# Fitting a helical minibinder to a mixed surface

How do you grip a surface where oily side chains sit among charged ones? Covering the first kind releases water favourably, while covering the second costs energy unless a polar partner is supplied. This site on a Cellvibrionaceae succinylglutamate desuccinylase/aspartoacylase poses that problem across helices and loops.

The target sequence: MKHVAANTTLLHAETSDPIALTRIYNTKVNLTIWDRPLNNHLQGYTRSLCTSHQQLQIKFCGNLTAIEKHLQFELPANAGKQDFIDDVVLLVDMFSELFEMGNVGLRLAVLTKAMCPRFHVDNVPVRLITTYYGAATEWVDNQHTWRDERGRVEVSDLARIQNLQAGQVSLFKGETWIGNKGKGVVHRSPVADTNNPRCVLTLDCV

The starting minibinder, 67 residues long: MSDKEKKKRLALKYVRKWWREGGKKLSSEEQEEFLDILEEAAKNPDISVEEYDKFAEELVDEYLELL

The binder's first helix lies against target Ile19, Thr22 and Tyr25 and reaches the acidic Asp93, Glu97 and Glu100. Its second helix meets target Arg23 and the loop from Asn26 to Lys28.

Each variant is built on and compared with the working design, the best so far. Swaps always refer to the binder. However plausible they look, all structures and binding effects here are computed, not measured.

## p.Ser28Tyr and p.Gln31Val

Is complex formation favoured or disfavoured by p.Ser28Tyr with p.Gln31Val? Strongly disfavoured, the model predicts.

On the second helix, Ser28 hydrogen-bonds to target Asn26, and Gln31 to target Thr27. Valine's side chain cannot make such bonds and tyrosine may crowd the loop, though the variant yields no reliable structure to check.

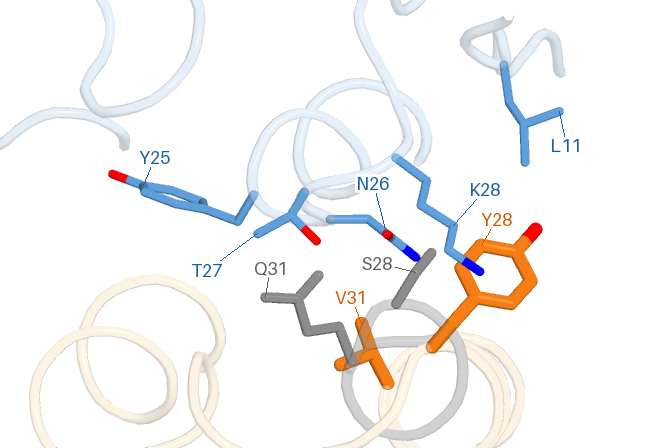
The p.Ser28Tyr and p.Gln31Val swaps near target Asn26, Thr27 and Lys28, with old side chains gray, new ones orange and target residues blue. Dashes in these pictures mark polar contacts in a single prediction; some don't hold up in repeat predictions, and the text doesn't count them.

## p.Arg9Phe

Does p.Arg9Phe tighten or loosen the modelled complex? It tightens it greatly, and joins the working design.

Arg9, on the first helix, forms a salt bridge with target Asp93. Phenylalanine instead rests against target Leu90, Asp93, Met94 and Glu97. Despite the acids here, covering nonpolar surface appears to be worth more than pairing a charge.

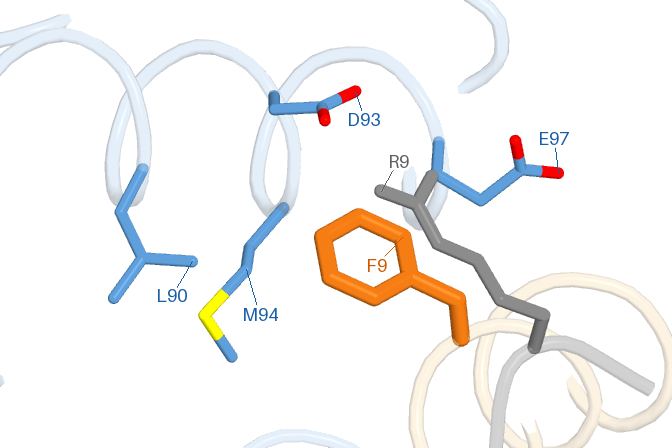
The p.Arg9Phe swap beside target Leu90, Asp93, Met94 and Glu97.

## p.Lys24Ile, p.Leu38Phe and p.Glu39Thr

Do p.Lys24Ile, p.Leu38Phe and p.Glu39Thr improve affinity? No, predicted affinity drops sharply.

The binder's loop residue Lys24 and second-helix Leu38 only graze the target, whereas Glu39 lies against target Ile19 and pairs with Arg23. Losing that pair might contribute, but the variant cannot be placed with confidence and no swap can be singled out.

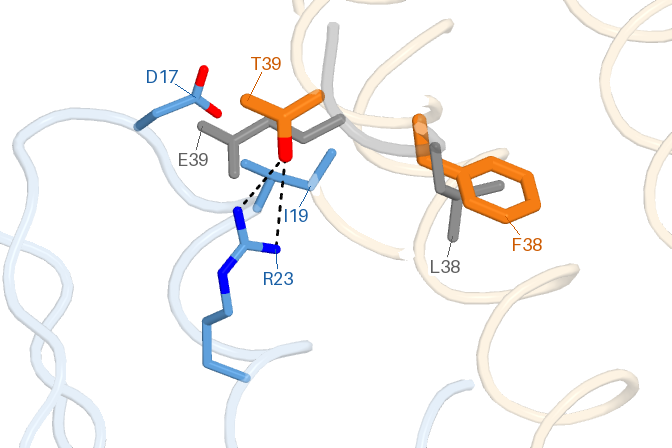
The p.Glu39Thr and p.Leu38Phe swaps near target Asp17, Ile19 and Arg23.

## p.Trp18Val

Would p.Trp18Val impair or improve recognition of the target? It would badly impair predicted recognition.

Trp18, on the first helix, hardly reaches target Tyr25, so its contacts do not explain why no convincing complex emerges. Perhaps the large ring supports the binder's own fold, which the small, branched valine cannot.

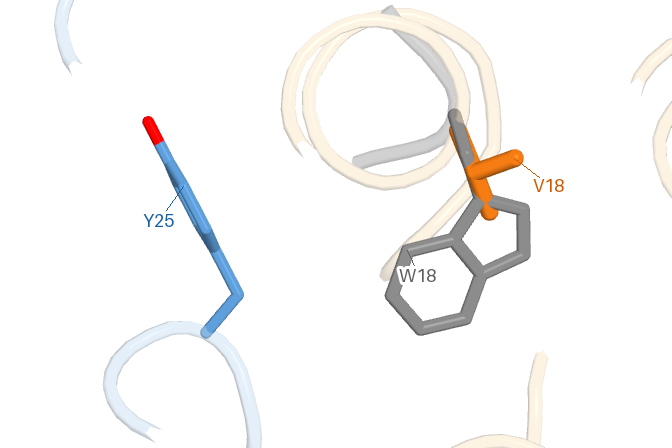
The p.Trp18Val swap beside target Tyr25.

## p.Lys13Gly, p.Asp36Ala and p.Lys43Arg

True or false: a variant with p.Lys13Gly, p.Asp36Ala and p.Lys43Arg would outperform the working design? False, it is predicted to underperform.

Ala36 gives up the salt bridge to target Arg23, and Arg43 only brushes target Asp17, where lysine sits closer. Position 13 stays marginal to the interface, but flexible glycine may destabilize the first helix. Any of these could contribute.

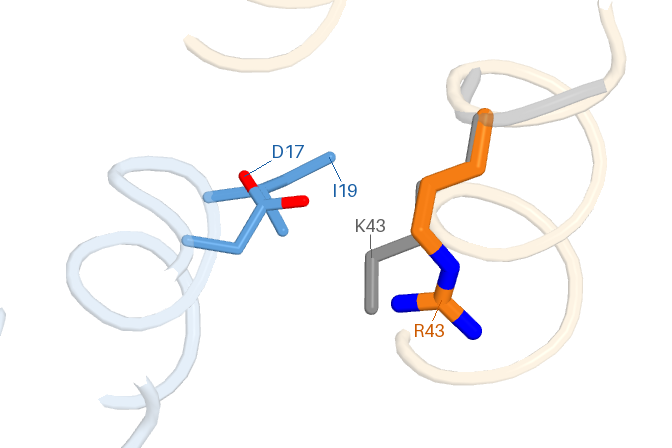
The p.Lys43Arg swap near target Asp17 and Ile19.

## p.Arg16Gln, p.Trp19Thr and p.Lys43Phe

Do p.Arg16Gln, p.Trp19Thr and p.Lys43Phe favour or disfavour complex formation? They heavily disfavour it in the prediction, leaving no dependable binding geometry.

Binder Arg16 holds target Glu97 by both charge and backbone, and also pairs with Glu100. Binder Trp19 covers target Tyr25, Thr27 and Trp177. Smaller, neutral replacements probably cannot span these surfaces, while Phe43 removes a positive charge beside target Asp17.

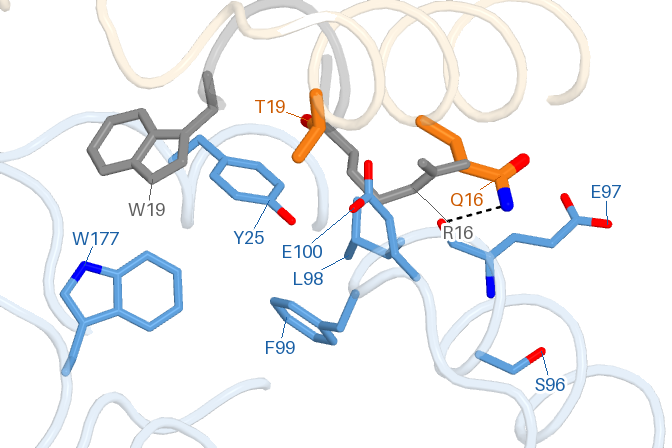
The p.Arg16Gln and p.Trp19Thr swaps among target Tyr25, Glu97, Glu100 and Trp177.

## p.Val15Glu, p.Gln31Glu and p.Leu38Phe

In the model, do p.Val15Glu, p.Gln31Glu and p.Leu38Phe tighten or loosen the complex? They loosen it severely, and the binder's placement becomes uncertain.

Val15 nestles against target Thr22 and Tyr25, where burying a charge is probably costly. Glutamate at 31 also lacks the hydrogen-bond donor that glutamine can offer the backbone of target Thr27. The part played by the peripheral Phe38 is unresolved.

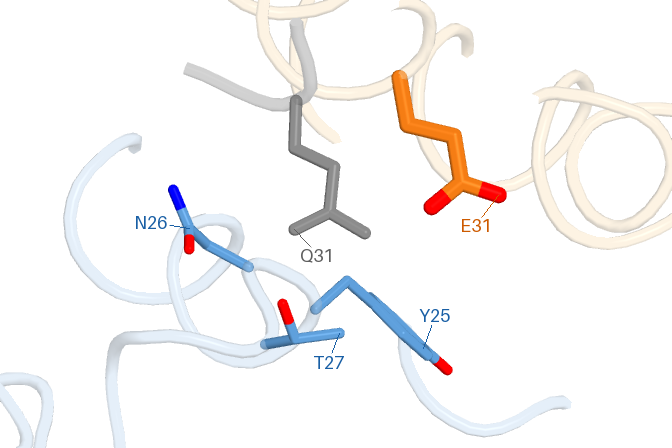
The p.Gln31Glu swap beside target Tyr25, Asn26 and Thr27.

## p.Leu12His

Does p.Leu12His improve the binder's affinity? No, computed affinity falls steeply.

Leu12, on the first helix, sits against target Met94, Glu97 and Leu98. Histidine keeps Met94 and Leu98 and trades Glu97 for Thr22. It still reaches the patch, so the likely trouble is placing polar ring nitrogens in largely oily surroundings.

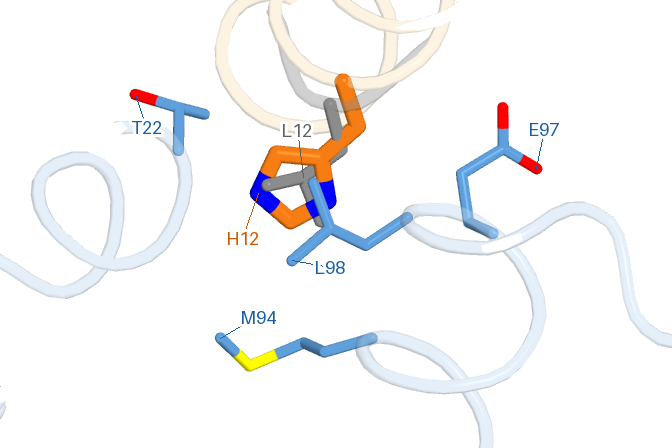
The p.Leu12His swap among target Thr22, Met94, Glu97 and Leu98.

## p.Leu12Ile and p.Leu35Phe

Would recognition gain or suffer from p.Leu12Ile with p.Leu35Phe? It would suffer greatly, according to the model.

Isoleucine branches nearer the backbone and loses target Met94. On the second helix, Phe35 adds target Tyr25 and Asn26 to leucine's Thr22 and Arg23, yet binder Phe9, Arg16 and Trp19 each shed contact. The pair may shift how the binder sits.

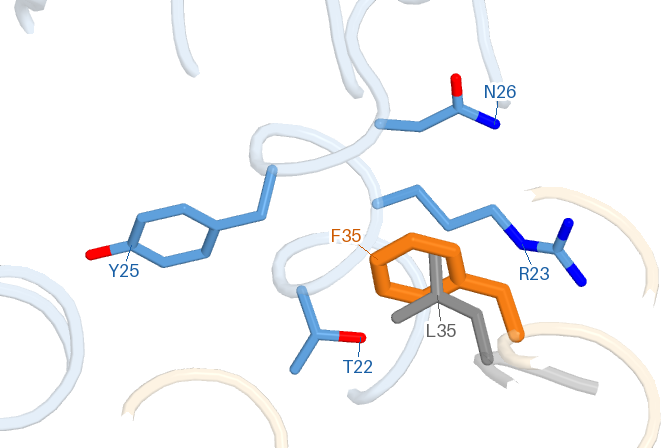
The p.Leu35Phe swap beside target Thr22, Arg23, Tyr25 and Asn26.

## p.Ala11Leu, p.Arg20Lys and p.Leu38Phe

True or false: p.Ala11Leu, p.Arg20Lys and p.Leu38Phe together would beat the working design? False, the two roughly tie in predicted binding, so the swaps are not kept.

Leu11 reaches target Thr22 as well as Ile19. Lys20 preserves the salt bridge to target Glu100 but loses a hydrogen bond to the Phe99 backbone, and Phe38 makes no lasting contact. Small gains and losses may cancel.

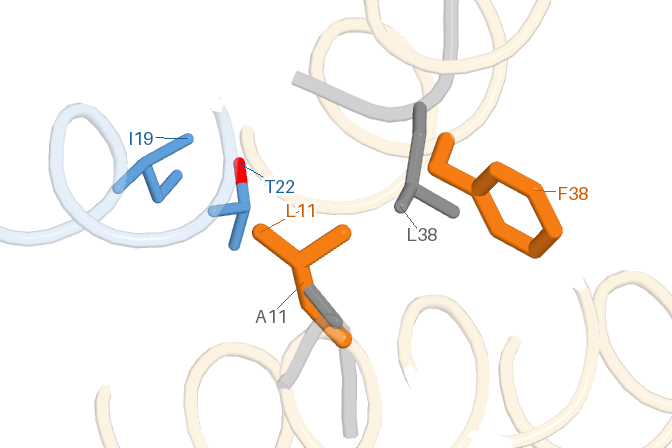
The p.Ala11Leu and p.Leu38Phe swaps near target Ile19 and Thr22.

## p.Glu32Lys

Is complex formation favoured or disfavoured by p.Glu32Lys? Neither; predicted formation is about the same, and the working design stands.

Glu32, on the second helix, pairs with target Arg23 and hydrogen-bonds to Asn26, while lysine merely skims both. Those bonds seem to add little, perhaps because water competes for them and binder Asp36 also serves Arg23.

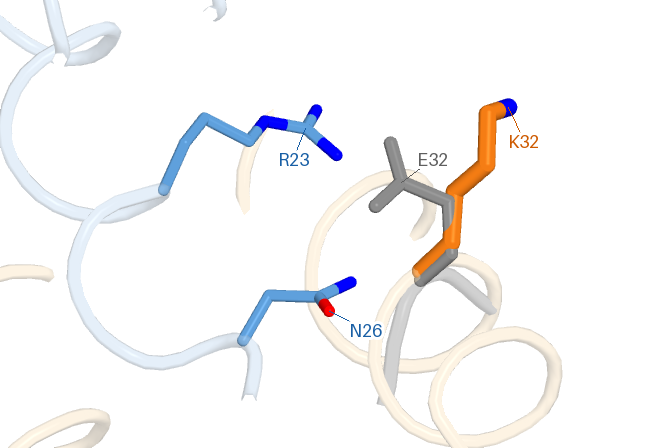
The p.Glu32Lys swap beside target Arg23 and Asn26.

## p.Leu12Phe and p.Lys43Asn

Do p.Leu12Phe and p.Lys43Asn tighten or loosen the computed complex? They tighten it, and both are carried forward.

Phe12 retains target Met94, Glu97 and Leu98 and extends to Thr22, plausibly filling the patch with a broader nonpolar face. Asn43 gains a hydrogen bond to target Asp17. Either swap, or both, could supply the benefit.

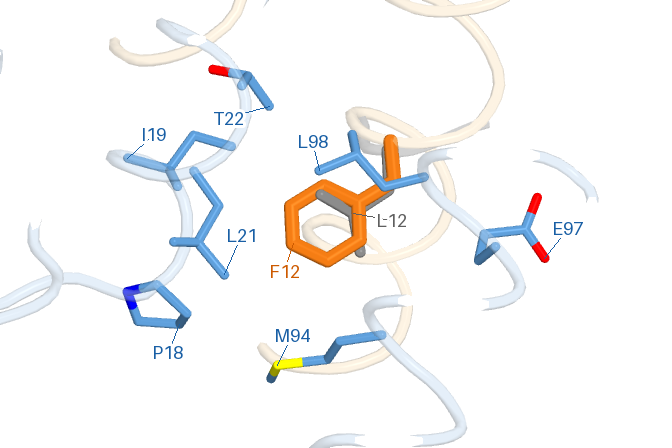
The p.Leu12Phe swap among target Thr22, Met94, Glu97 and Leu98.

## p.Trp18Tyr and p.Leu35Phe

Can p.Trp18Tyr with p.Leu35Phe raise affinity? No, expected affinity drops.

Tyr18, like tryptophan, scarcely meets target Tyr25. Phe35 again spreads onto target Tyr25 and Asn26, but its backbone hydrogen bond to Arg23 goes, and binder Arg16 loses Tyr25. Both variants carrying Phe35 fare worse, which suggests crowding, although neither tests it alone.

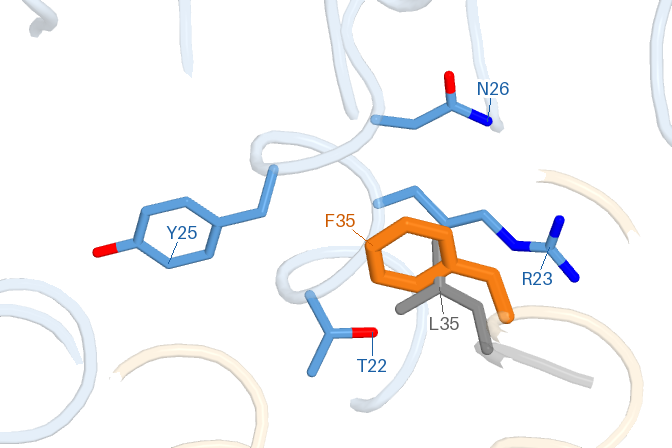
The p.Leu35Phe swap with target Thr22, Arg23, Tyr25 and Asn26.

## p.Phe12Leu, p.Arg16Met and p.Leu35Asp

Would p.Phe12Leu, p.Arg16Met and p.Leu35Asp help or harm recognition? They would do great harm in the model, which finds no trustworthy arrangement.

Position 12 gives back its ring, and methionine cannot reproduce arginine's polar hold on target Glu97. Asp35 puts a short, charged group where leucine covers target Thr22 and Arg23. All three are plausible costs.

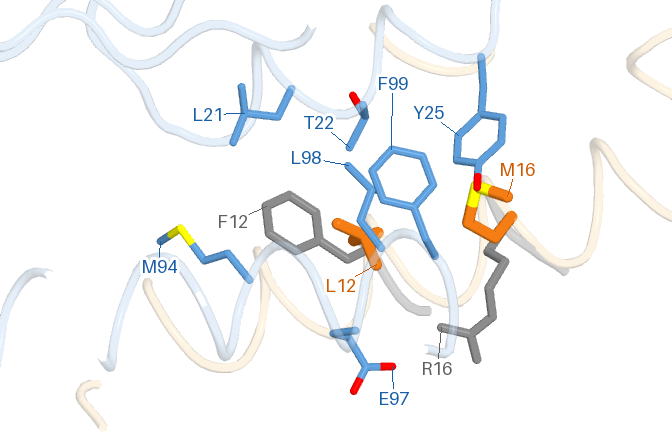
The p.Arg16Met and p.Phe12Leu swaps, laid onto the earlier design's pose, near target Tyr25, Met94, Glu97 and Leu98.

## p.Phe9Tyr and p.Asp36Leu

True or false: p.Phe9Tyr with p.Asp36Leu would outdo the working design? False, predicted binding is far weaker.

Tyr9 keeps target Met94 but loses Asp93 and Glu97, possibly because accommodating its hydroxyl moves the ring. Leu36 cannot form the salt bridge to target Arg23. The two effects cannot be separated here.

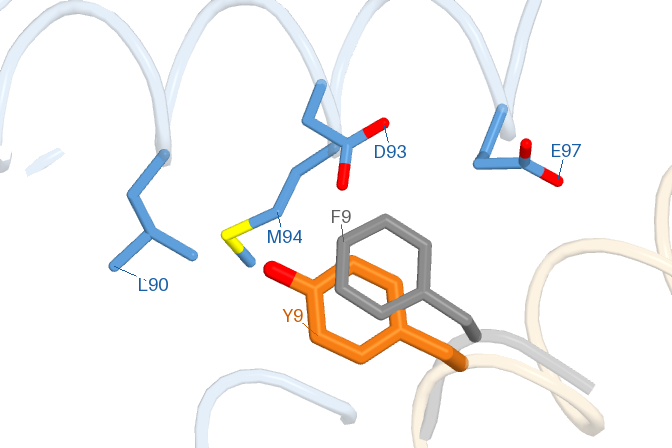
The p.Phe9Tyr swap near target Leu90, Asp93, Met94 and Glu97.

## p.Phe9Val and p.Phe12Leu

Is the complex favoured or disfavoured by p.Phe9Val with p.Phe12Leu? Strongly disfavoured, by prediction.

Val9 makes no consistent contact, and Leu12 holds target Glu97 and Leu98 but loses Thr22 and Met94. Neither position now covers that methionine, suggesting that hydrophobic side chains here also need enough reach.

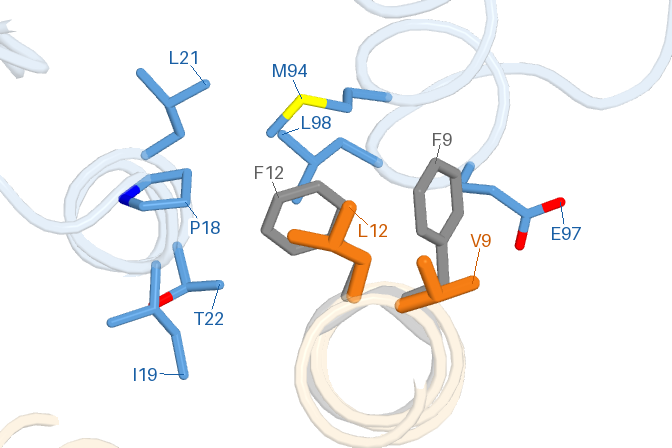
The p.Phe12Leu and p.Phe9Val swaps near target Thr22, Met94, Glu97 and Leu98.

## p.Lys8Met, p.Ser28Gln and p.Glu39Ala

Do p.Lys8Met, p.Ser28Gln and p.Glu39Ala tighten or loosen the modelled complex? They tighten it, and all three are kept.

Met8 exchanges a salt bridge with target Asp17 for nonpolar contact with Pro18, Ile19 and Met94. Gln28 maintains the hydrogen bond to target Asn26, and Ala39 stays against target Ile19 without pairing with Arg23. Methionine's packing is an attractive explanation, but the credit belongs to the set.

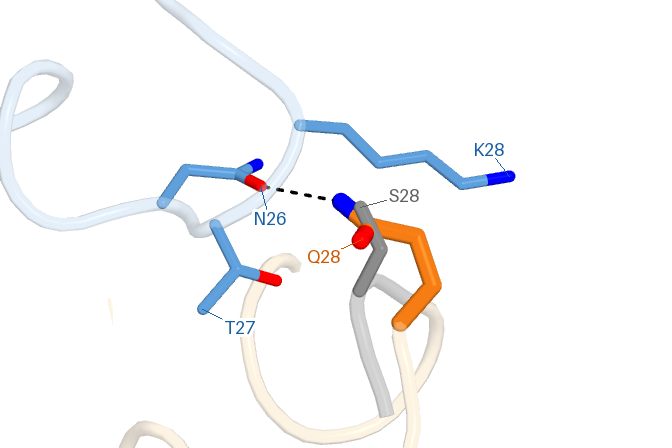
The p.Ser28Gln swap beside target Asn26, Thr27 and Lys28.

## What this target wants

That last variant is the best overall, with a confidently modelled interface and far better predicted binding than the start. It carries p.Lys8Met, p.Arg9Phe, p.Leu12Phe, p.Ser28Gln, p.Glu39Ala and p.Lys43Asn.

Its sequence: MSDKEKKMFLAFKYVRKWWREGGKKLSQEEQEEFLDILAEAANNPDISVEEYDKFAEELVDEYLELL

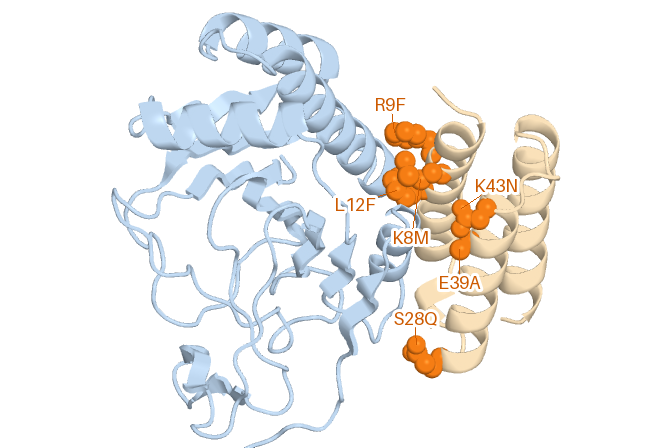
The final complex, with the target pale blue, the binder pale orange and side chains that differ from the start as orange spheres.

The predictions favour large nonpolar side chains on the first helix around target Met94: phenylalanine at 9 and 12, and methionine at 8. Only the gain from Phe9 is shown in isolation. Further along, they favour keeping Val15, Trp18 and Trp19 around target Tyr25, arginine at 16 for target Glu97, and a positive charge at 20 for target Glu100.

On the second helix, the preferred designs offer neutral hydrogen-bonding groups at 28, 31 and 43, leucine at 35, and aspartate at 36 facing target Arg23, though this evidence comes from combined swaps. The salt bridges from binder positions 8, 32 and 39 appear dispensable.

The predictions argue most directly against histidine at 12 and valine at 18. More tentatively, they discourage valine or tyrosine at 9, acids at 15, 31 or 35, and aromatic bulk at 28 or 35.